Substitutions in a nanobody against a Uma2 family endonuclease

The target was a Uma2 family endonuclease from Eubacteriales, possibly a single domain of it, and the binder was a 120-residue nanobody. All structures and outcomes here came from computer prediction, and none was measured experimentally.

Target sequence: MALEKKEEWKTIADVEALPEGTRAELIDGEIFYNMAAPTVVHQEIVGFLTRKIGNYIESNNGKCKVYPAPFDVQLSANDKYNLVQPDVTVVCDRDKLSNGKRCIGAPDWVIEVVSPSTENNDYIRKLMKYSMAGVREYWIIDPKNDRIVVYNLEMGLQAGAFDPPKTLKEKVKVNIYPELEIDFSQLEL

Starting design: EVQLVESGGGLVQPGGSLRLSCAASGFSSRAAMWAWFRQAPGKEREFVAESQLGRRTVYGASVVGRFTMSRDDSKNTVYLQMNSLRAEDTAVYYCAAVLVVGDDDLGVYWGQGTLVTVSS

This is the structural model for those sequences.
Amino acid sequence: MALEKKEEWKTIADVEALPEGTRAELIDGEIFYNMAAPTVVHQEIVGFLTRKIGNYIESNNGKCKVYPAPFDVQLSANDKYNLVQPDVTVVCDRDKLSNGKRCIGAPDWVIEVVSPSTENNDYIRKLMKYSMAGVREYWIIDPKNDRIVVYNLEMGLQAGAFDPPKTLKEKVKVNIYPELEIDFSQLEL
Amino acid sequence: EVQLVESGGGLVQPGGSLRLSCAASGFSSRAAMWAWFRQAPGKEREFVAESQLGRRTVYGASVVGRFTMSRDDSKNTVYLQMNSLRAEDTAVYYCAAVLVVGDDDLGVYWGQGTLVTVSS
Repeated sequence: MALEKKEEWKTIADVEALPEGTRAELIDGEIFYNMAAPTVVHQEIVGFLTRKIGNYIESNNGKCKVYPAPFDVQLSANDKYNLVQPDVTVVCDRDKLSNGKRCIGAPDWVIEVVSPSTENNDYIRKLMKYSMAGVREYWIIDPKNDRIVVYNLEMGLQAGAFDPPKTLKEKVKVNIYPELEIDFSQLEL
Repeated sequence: EVQLVESGGGLVQPGGSLRLSCAASGFSSRAAMWAWFRQAPGKEREFVAESQLGRRTVYGASVVGRFTMSRDDSKNTVYLQMNSLRAEDTAVYYCAAVLVVGDDDLGVYWGQGTLVTVSS
């Protein structure tokens, strides 16, 4: 009698084998699908941020790169069980991009925009993962609830969002780039 | 102020065992998540284990089967039982927690770490 054992730890290779166009993340060997098409609001926010951050980078020194999703991030080179796809990713250490496929190592800044397909995402676990990997700044933008939560992950033995959330009508300072302020009042939704 | 304090590190021979603990103080009893990480000199931090309420404990691939994490929420304390230790387990071990502070705000807190040296 043959026993069929199905015990699978999914890897980055398993995510890469998914059908073309599938948006998915891998967290601790489990695949999480983001199958809904992005909304207009989601795309407006991602496009706005990509433009504002990109213009700042070009105007100032050109060291960092900004990428809108889809863009894969492997938070540690030694970790084949985790692959995230943030909505906007900023990477200042170009060596993390040298493989030509994805960011390998922690980005400096990660931004996620909540959508209907992602509203149940485990942002608690992502907050821990980003903090652990050495991500310096993490934003969660929730247009449905008109809030922007900014996590400063460089604050010594504690990090977090200790200031009140901002709205999509306010100016938001970027902790890792003190000369950069994102003025969301310029964003028409 | 919230503080996380690790203890239990030390020198141990290959194949040996150690038990680490991490206690939170200055915190109400609502921890959303606990985790263990480690960092060897000159290397990136490495995920070791995490425990989130309502989910299975998750282990890093390099330690699964050898390390066991447990938590005691009544004492705001987590433990890491490390068995079959190897030289590559030598690192500073950090505990971390995601805590609910104030009205649903989240904070991430780190201990200062405890050194584990595995050497013959």

Residues are numbered sequentially along each chain, not by an antibody scheme. The starting design sat against a target helix carrying Ile124, Leu127, Met128 and Met132. Binder Met33 in CDR1 lay against Ile124, Arg125 and Met128, with framework Phe37 further along the helix. CDR2 faced target Asp28, Asp122 and Arg125, while CDR3 and framework Trp110 reached target Tyr151 and the loop from Leu157 to Phe162. Each round made substitutions in the parent, the best design up to then, and was compared with it.

Round 1 made Val58Ile in CDR2, where the valine rested against target Asp28. The substitution was computed to be favorable and was carried forward. Ile58 met target Trp9, and binder Leu106 gained a backbone hydrogen bond to target Tyr151, although binder Val108 lost one to target Ala159. The extra carbon probably helped by reaching the nonpolar tryptophan ring.

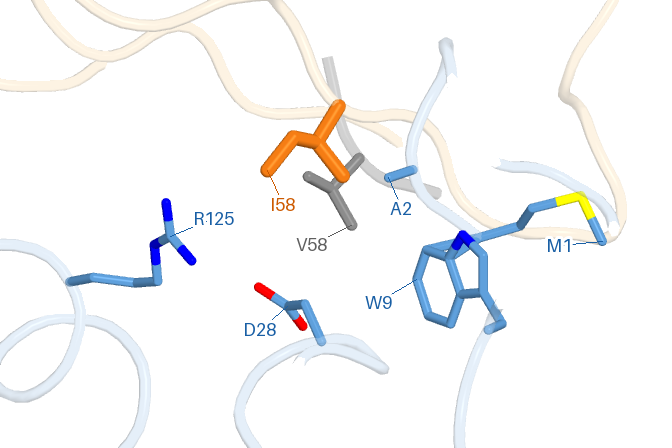
Val58Ile near target Trp9 and Asp28, with the old side chain gray, the new one orange and target residues blue. Only one of the repeated predictions is pictured each time, with dashes for its possible hydrogen bonds; the text follows the consensus of the predictions, so the two can differ.

Round 2 tried Met33Phe/Asp103Glu. Met33 lay against target Ile124, Arg125 and Met128, while Asp103 in CDR3 only grazed target Arg147. The variant was a far poorer predicted binder, and no reliable complex emerged. A rigid ring may not fit where flexible methionine did, but the two substitutions were not separated.

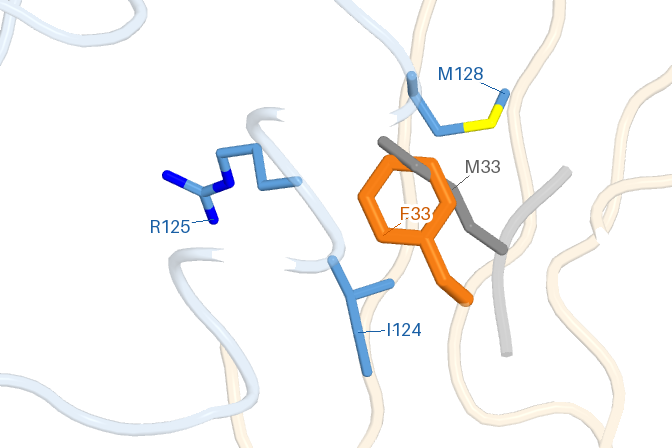
Met33Phe with target Ile124, Arg125 and Met128.

Round 3 introduced Thr57Trp/Tyr59Trp in CDR2. Thr57 had no lasting contact, and Tyr59 brushed target Met1, Leu3 and Trp9. The pair was computed to be strongly unfavorable. The binder could not be placed with confidence, so crowding by one or both large rings was only a guess.

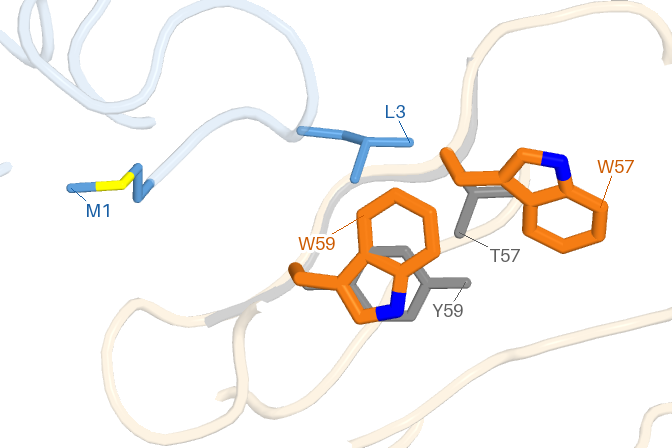
Thr57Trp/Tyr59Trp laid onto the parent's pose, near target Met1 and Leu3.

Round 4 made Met33His alone, changing the side chain that spanned target Ile124, Arg125 and Met128. The result was a much poorer predicted binder, again without a dependable placement. Histidine is polar and, like phenylalanine, has a rigid ring. Together the two rounds suggested that this stretch of helix suited an aliphatic partner better than a ring.

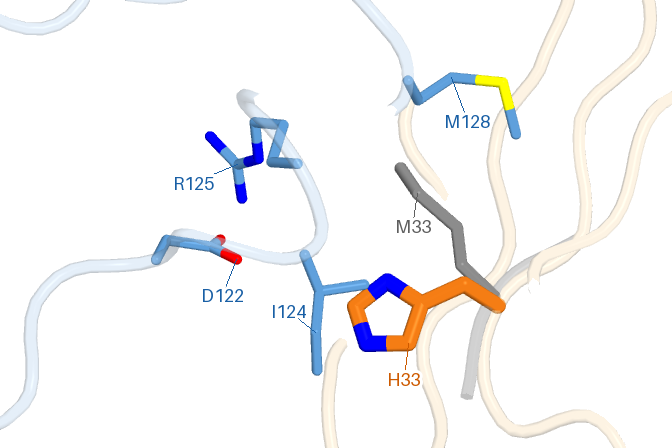
Met33His laid onto the parent's pose, beside target Asp122, Ile124, Arg125 and Met128.

Round 5 combined Ala35Glu/Tyr109Val. Ala35 in CDR1 touched target Met128, and Tyr109 in CDR3 lay on target Ala159 and Gly160. This was computed to be unfavorable. Glu35 kept the Met128 contact and formed a salt bridge with target Lys129, while Val109 touched target Leu157 instead of the tyrosine's partners. Placing a charge beside methionine, or removing the ring from the loop, may have cost more than the salt bridge returned.

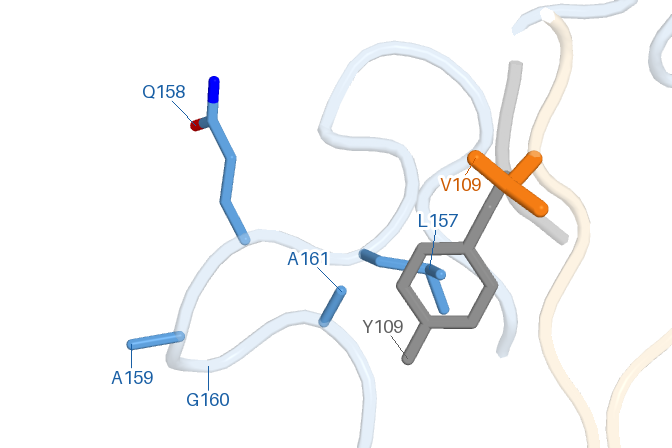
Tyr109Val beside the target loop from Leu157 to Ala161.

Round 6 tested Thr57Ile/Asp105Val. Thr57 had no regular partner, whereas Asp105 in CDR3 formed a salt bridge with target Arg147 and touched Pro165. The variant was a better predicted binder and became the parent. Ile57 stayed clear of the target, Val105 settled against target Ile124 and Tyr151, and binder Asp104 took over the Arg147 salt bridge. Binder Leu106 lost its contact with Ile124 and its hydrogen bond to Tyr151. The loop plausibly benefited from covering a nonpolar patch while keeping a charge pair, though neither substitution was tested alone.

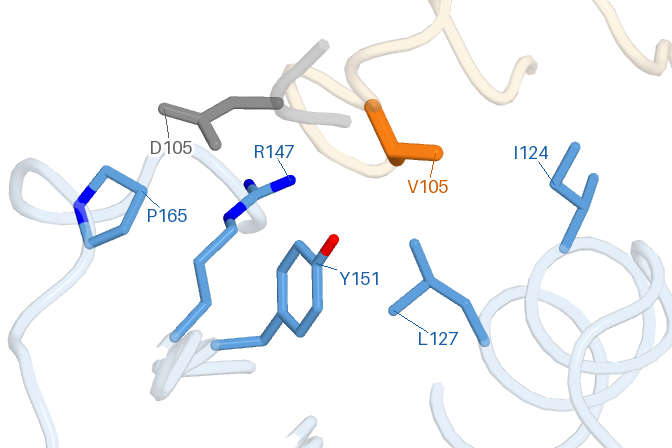
Asp105Val with target Ile124, Leu127, Arg147, Tyr151 and Pro165.

Round 7 made Arg55Asn/Gly107Pro. Arg55 in CDR2 lay against target Arg125 despite their like charges, and Gly107 in CDR3 skimmed target Leu127, Tyr151, Gly160 and Phe162. The computed effect was strongly unfavorable. The binder shifted, leaving Asn55 without a consistent partner and Pro107 against target Trp9, Asp28 and Tyr81. Proline restricts the backbone far more than glycine and may have reshaped CDR3, but the loss of the arginine could also have contributed.

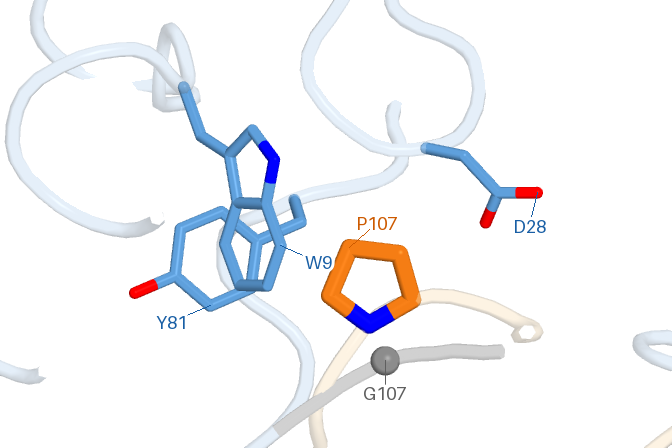
Gly107Pro near target Trp9, Asp28 and Tyr81, with the parent laid onto the new pose.

Round 8 paired Arg55Glu/Ala97Phe, replacing the arginine beside target Arg125 and a CDR3 alanine in marginal contact with target Met128. It gave a poorer predicted binder. Glu55 formed no steady pair with Arg125, and Phe97 hardly reached Met128. As in round 7, binder Glu50 lost a salt bridge to target Lys129 and binder Gln52 a hydrogen bond to Arg125. The arginine's contact may have been worth its repulsion, though both replacements came with a second substitution.

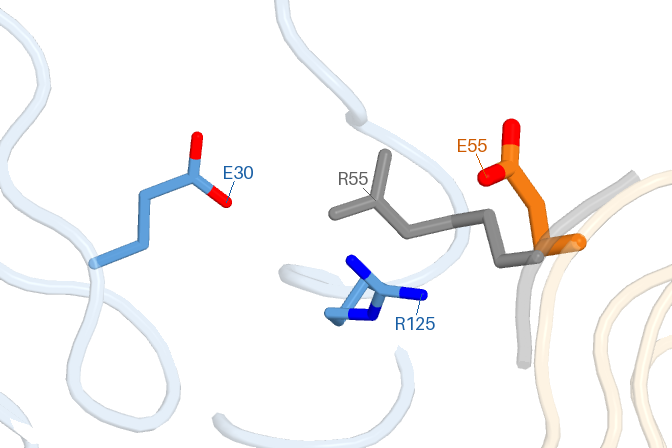
Arg55Glu with target Glu30 and Arg125.

Round 9 introduced Glu50Gln/Ala97Ile. Glu50 in CDR2 formed salt bridges with target Arg125 and Lys129 while lying near the like-charged Asp28, and Ala97 just reached target Met128. The pair was computed to be very unfavorable, yielding no trustworthy complex. Removing the charge opposite these basic residues was one plausible cause. Bulk at position 97, shared with round 8, was another.

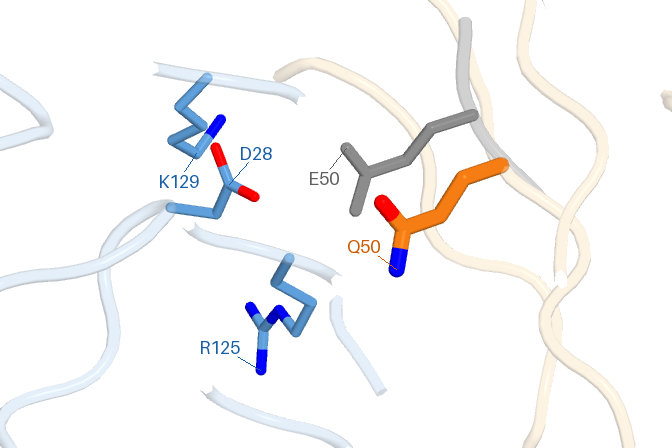
Glu50Gln with target Asp28, Arg125 and Lys129.

Round 10 made Ala96Ile at the base of CDR3, where the alanine touched target Met128. This variant was a poorer predicted binder. Ile96 still met Met128, but the loop's contacts rearranged. Binder Asp104 lost target Arg147 and binder Val105 lost target Ile124 and Tyr151, while binder Leu106 moved onto Ile124 and Leu127. The branched side chain probably needed more room than the site offered.

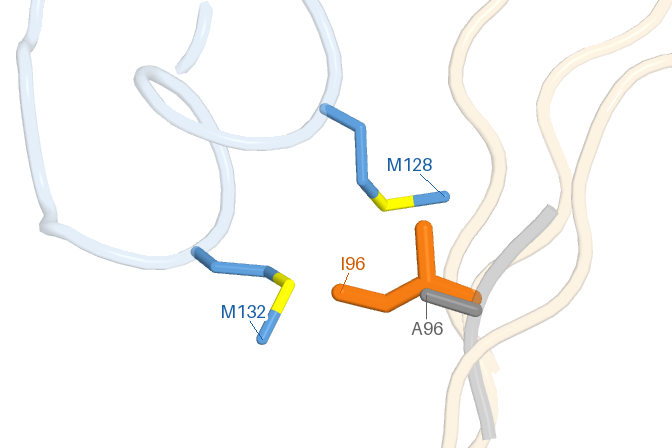
Ala96Ile with target Met128 and Met132.

Round 11 tried Met33Leu, at the methionine lying against target Ile124, Arg125 and Met128. The computed effect was about neutral, so the parent was kept. Leu33 held the same partners, consistent with an aliphatic chain fitting here. The bonds from binder Glu50 to target Lys129 and from binder Gln52 to target Arg125 disappeared at no evident net cost, which argued against their being essential.

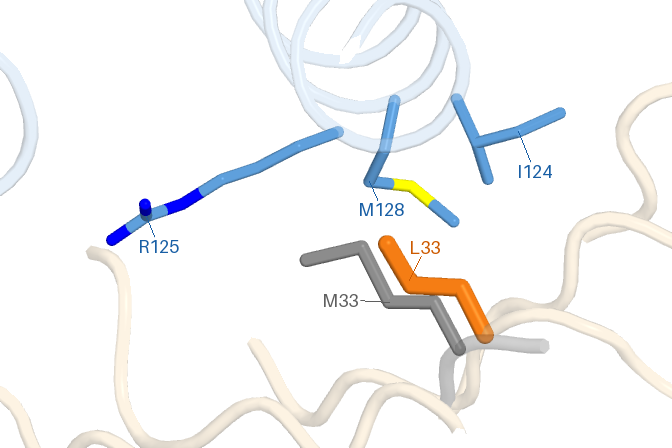
Met33Leu with target Ile124, Arg125 and Met128.

Round 12 combined Val98Thr/Asp104Asn in CDR3. Val98 sat against target Ile124, Leu127 and Met128, and Asp104 paired with target Arg147. Together they were computed to be unfavorable. Thr98 lost Leu127, and Asn104 made a hydrogen bond to Arg147 in place of the salt bridge. Either the hydroxyl on a nonpolar surface or the missing charge could have been responsible.

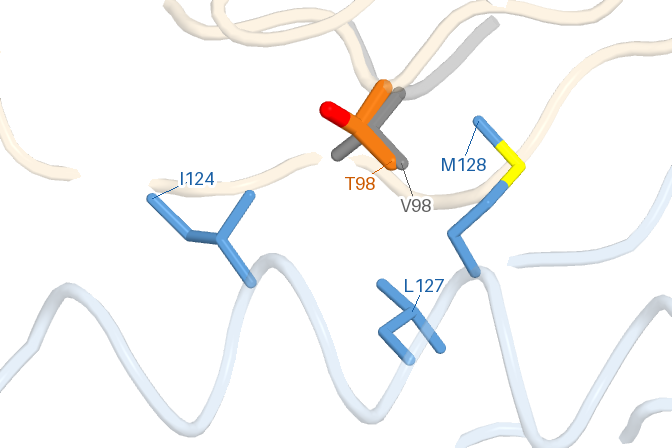
Val98Thr with target Ile124, Leu127 and Met128.

Round 13 tested Asp104Gly/Val108Tyr, altering the partner of target Arg147 and a CDR3 valine resting on target Leu127, Met128 and Ser131. A far poorer predicted binder resulted. Gly104 scarcely reached Arg147, Tyr108 kept the valine's partners, and binder Val105 left target Ile124 and Tyr151. The lost salt bridge echoed round 12, but glycine's flexibility or tyrosine's bulk may also have unsettled the loop.

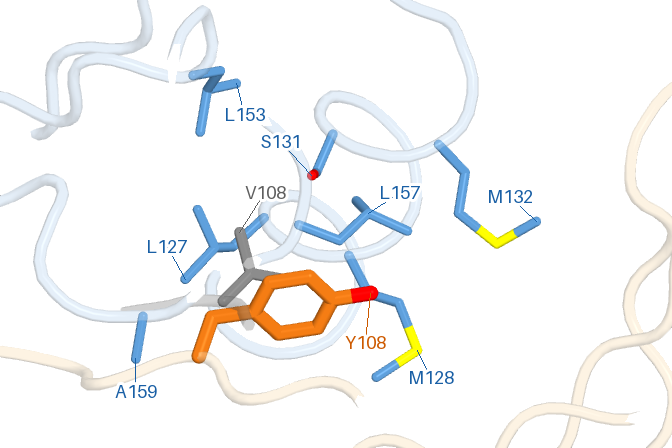
Val108Tyr with target Leu127, Met128, Ser131, Met132 and Leu157.

Round 14 made Met33Leu/Val101Leu. Met33 still spanned target Ile124, Arg125 and Met128, and Val101 in CDR3 had no persistent contact. The pair was computed to be favorable and was carried forward. Leu33 kept the methionine's partners, Leu101 stayed off the target, and binder Val105 gained a backbone hydrogen bond to target Tyr151. Since Met33Leu alone had been neutral in the same parent, the gain seemed to need Val101Leu, by itself or in combination. Leu101 had no contacts to explain this and may have acted through the loop's shape.

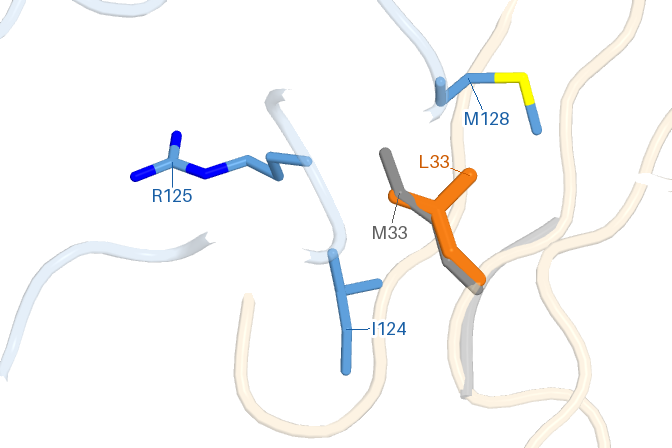
Met33Leu beside target Ile124, Arg125 and Met128.

Round 15 introduced Arg56Pro at a CDR2 position with no steady hold on the target. The variant was neither a better nor a poorer predicted binder and was not kept. Pro56 also made no lasting contact, suggesting that this side chain mattered little to the interface.

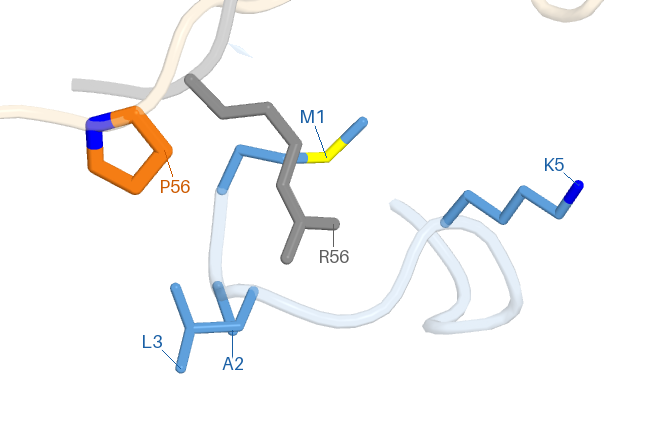
Arg56Pro near target Met1, Ala2, Leu3 and Lys5.

Round 16 tried Val105Trp. The valine touched target Ile124 and Tyr151, and its backbone was hydrogen-bonded to Tyr151. The substitution was computed to be unfavorable. Trp105 lay instead against target Val149, Ala161, Phe162 and Asp163, binder Leu106 took over Ile124 and the Tyr151 bond, and binder Asp104 lost its salt bridge to target Arg147. The ring was probably too large for the valine's site, and its new contacts apparently did not repay the rearrangement.

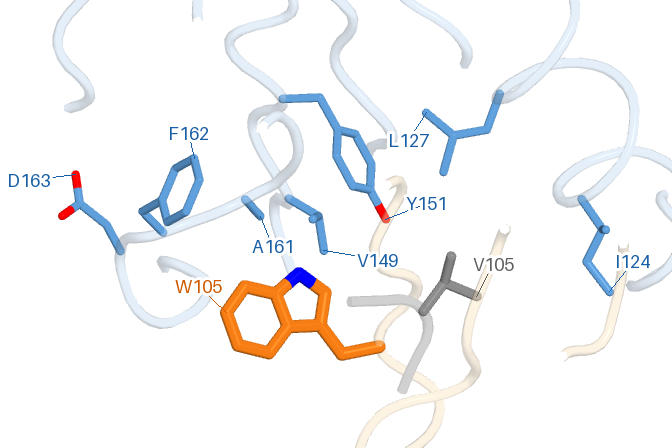
Val105Trp with target Ile124, Val149, Tyr151, Ala161, Phe162 and Asp163.

Round 17 made Gln52Leu in CDR2, where the glutamine was hydrogen-bonded to target Asp122 and lay against Arg125. Predicted binding was essentially unchanged, and the parent stayed. Leu52 touched target Asn121 and Arg125 without the hydrogen bond, so nonpolar contact may have roughly made up for it.

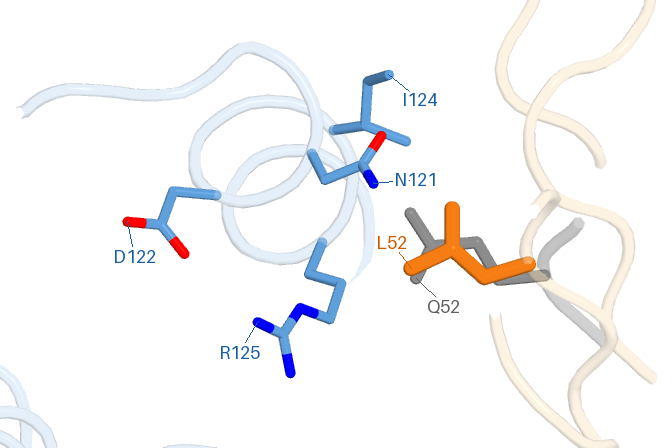
Gln52Leu with target Asn121, Asp122, Ile124 and Arg125.

The best design overall came from round 14 and carried Met33Leu/Thr57Ile/Val58Ile/Val101Leu/Asp105Val. It was a far better predicted binder than the starting design, with a confidently modelled interface.

Final design: EVQLVESGGGLVQPGGSLRLSCAASGFSSRAALWAWFRQAPGKEREFVAESQLGRRIIYGASVVGRFTMSRDDSKNTVYLQMNSLRAEDTAVYYCAAVLVLGDDVLGVYWGQGTLVTVSS

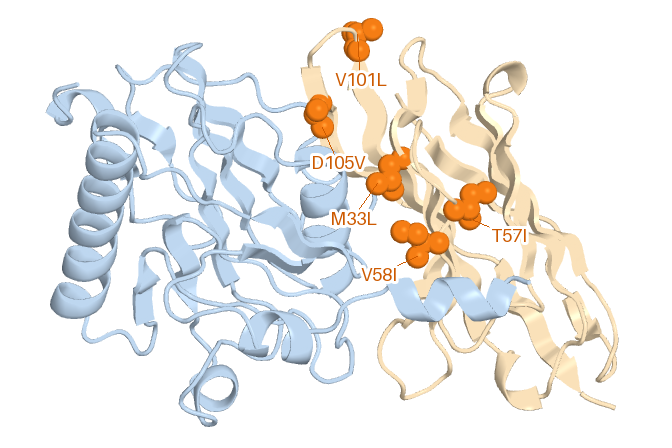
The whole final complex, with the target pale blue, the binder pale orange and side chains that differ from the start as orange spheres.

The predictions favored covering the target's Ile124, Leu127 and Met128 with small or medium aliphatic side chains: leucine or methionine at binder position 33, alanine at 35 and 96, and valine at 98 and 108. They also favored valine at 105 against target Ile124 and Tyr151, and isoleucine at 58 reaching target Trp9. The best design kept acids at 104, paired with target Arg147, and at 50, near target Arg125, along with Arg55. Its framework Phe37 and Trp110, never varied, covered target Met132, and the backbones of binder Val108 and Trp110 bonded to target Ala159 and Leu157. Binder positions 52 and 56 each tolerated the replacement tried, and leucine at 101 accompanied a gain without a steady contact.

The clearest things to avoid, by these predictions, were histidine at binder position 33, isoleucine at 96 and tryptophan at 105. Paired substitutions gave less certain warnings against phenylalanine at 33, added bulk at 97 or 108, tryptophans at 57 and 59, proline at 107, polar residues at 35 or 98, valine at 109, and replacing Glu50, Arg55 or Asp104. Overall, the modelled target favored a close nonpolar fit along its helix, with CDR3 still able to pair with Arg147.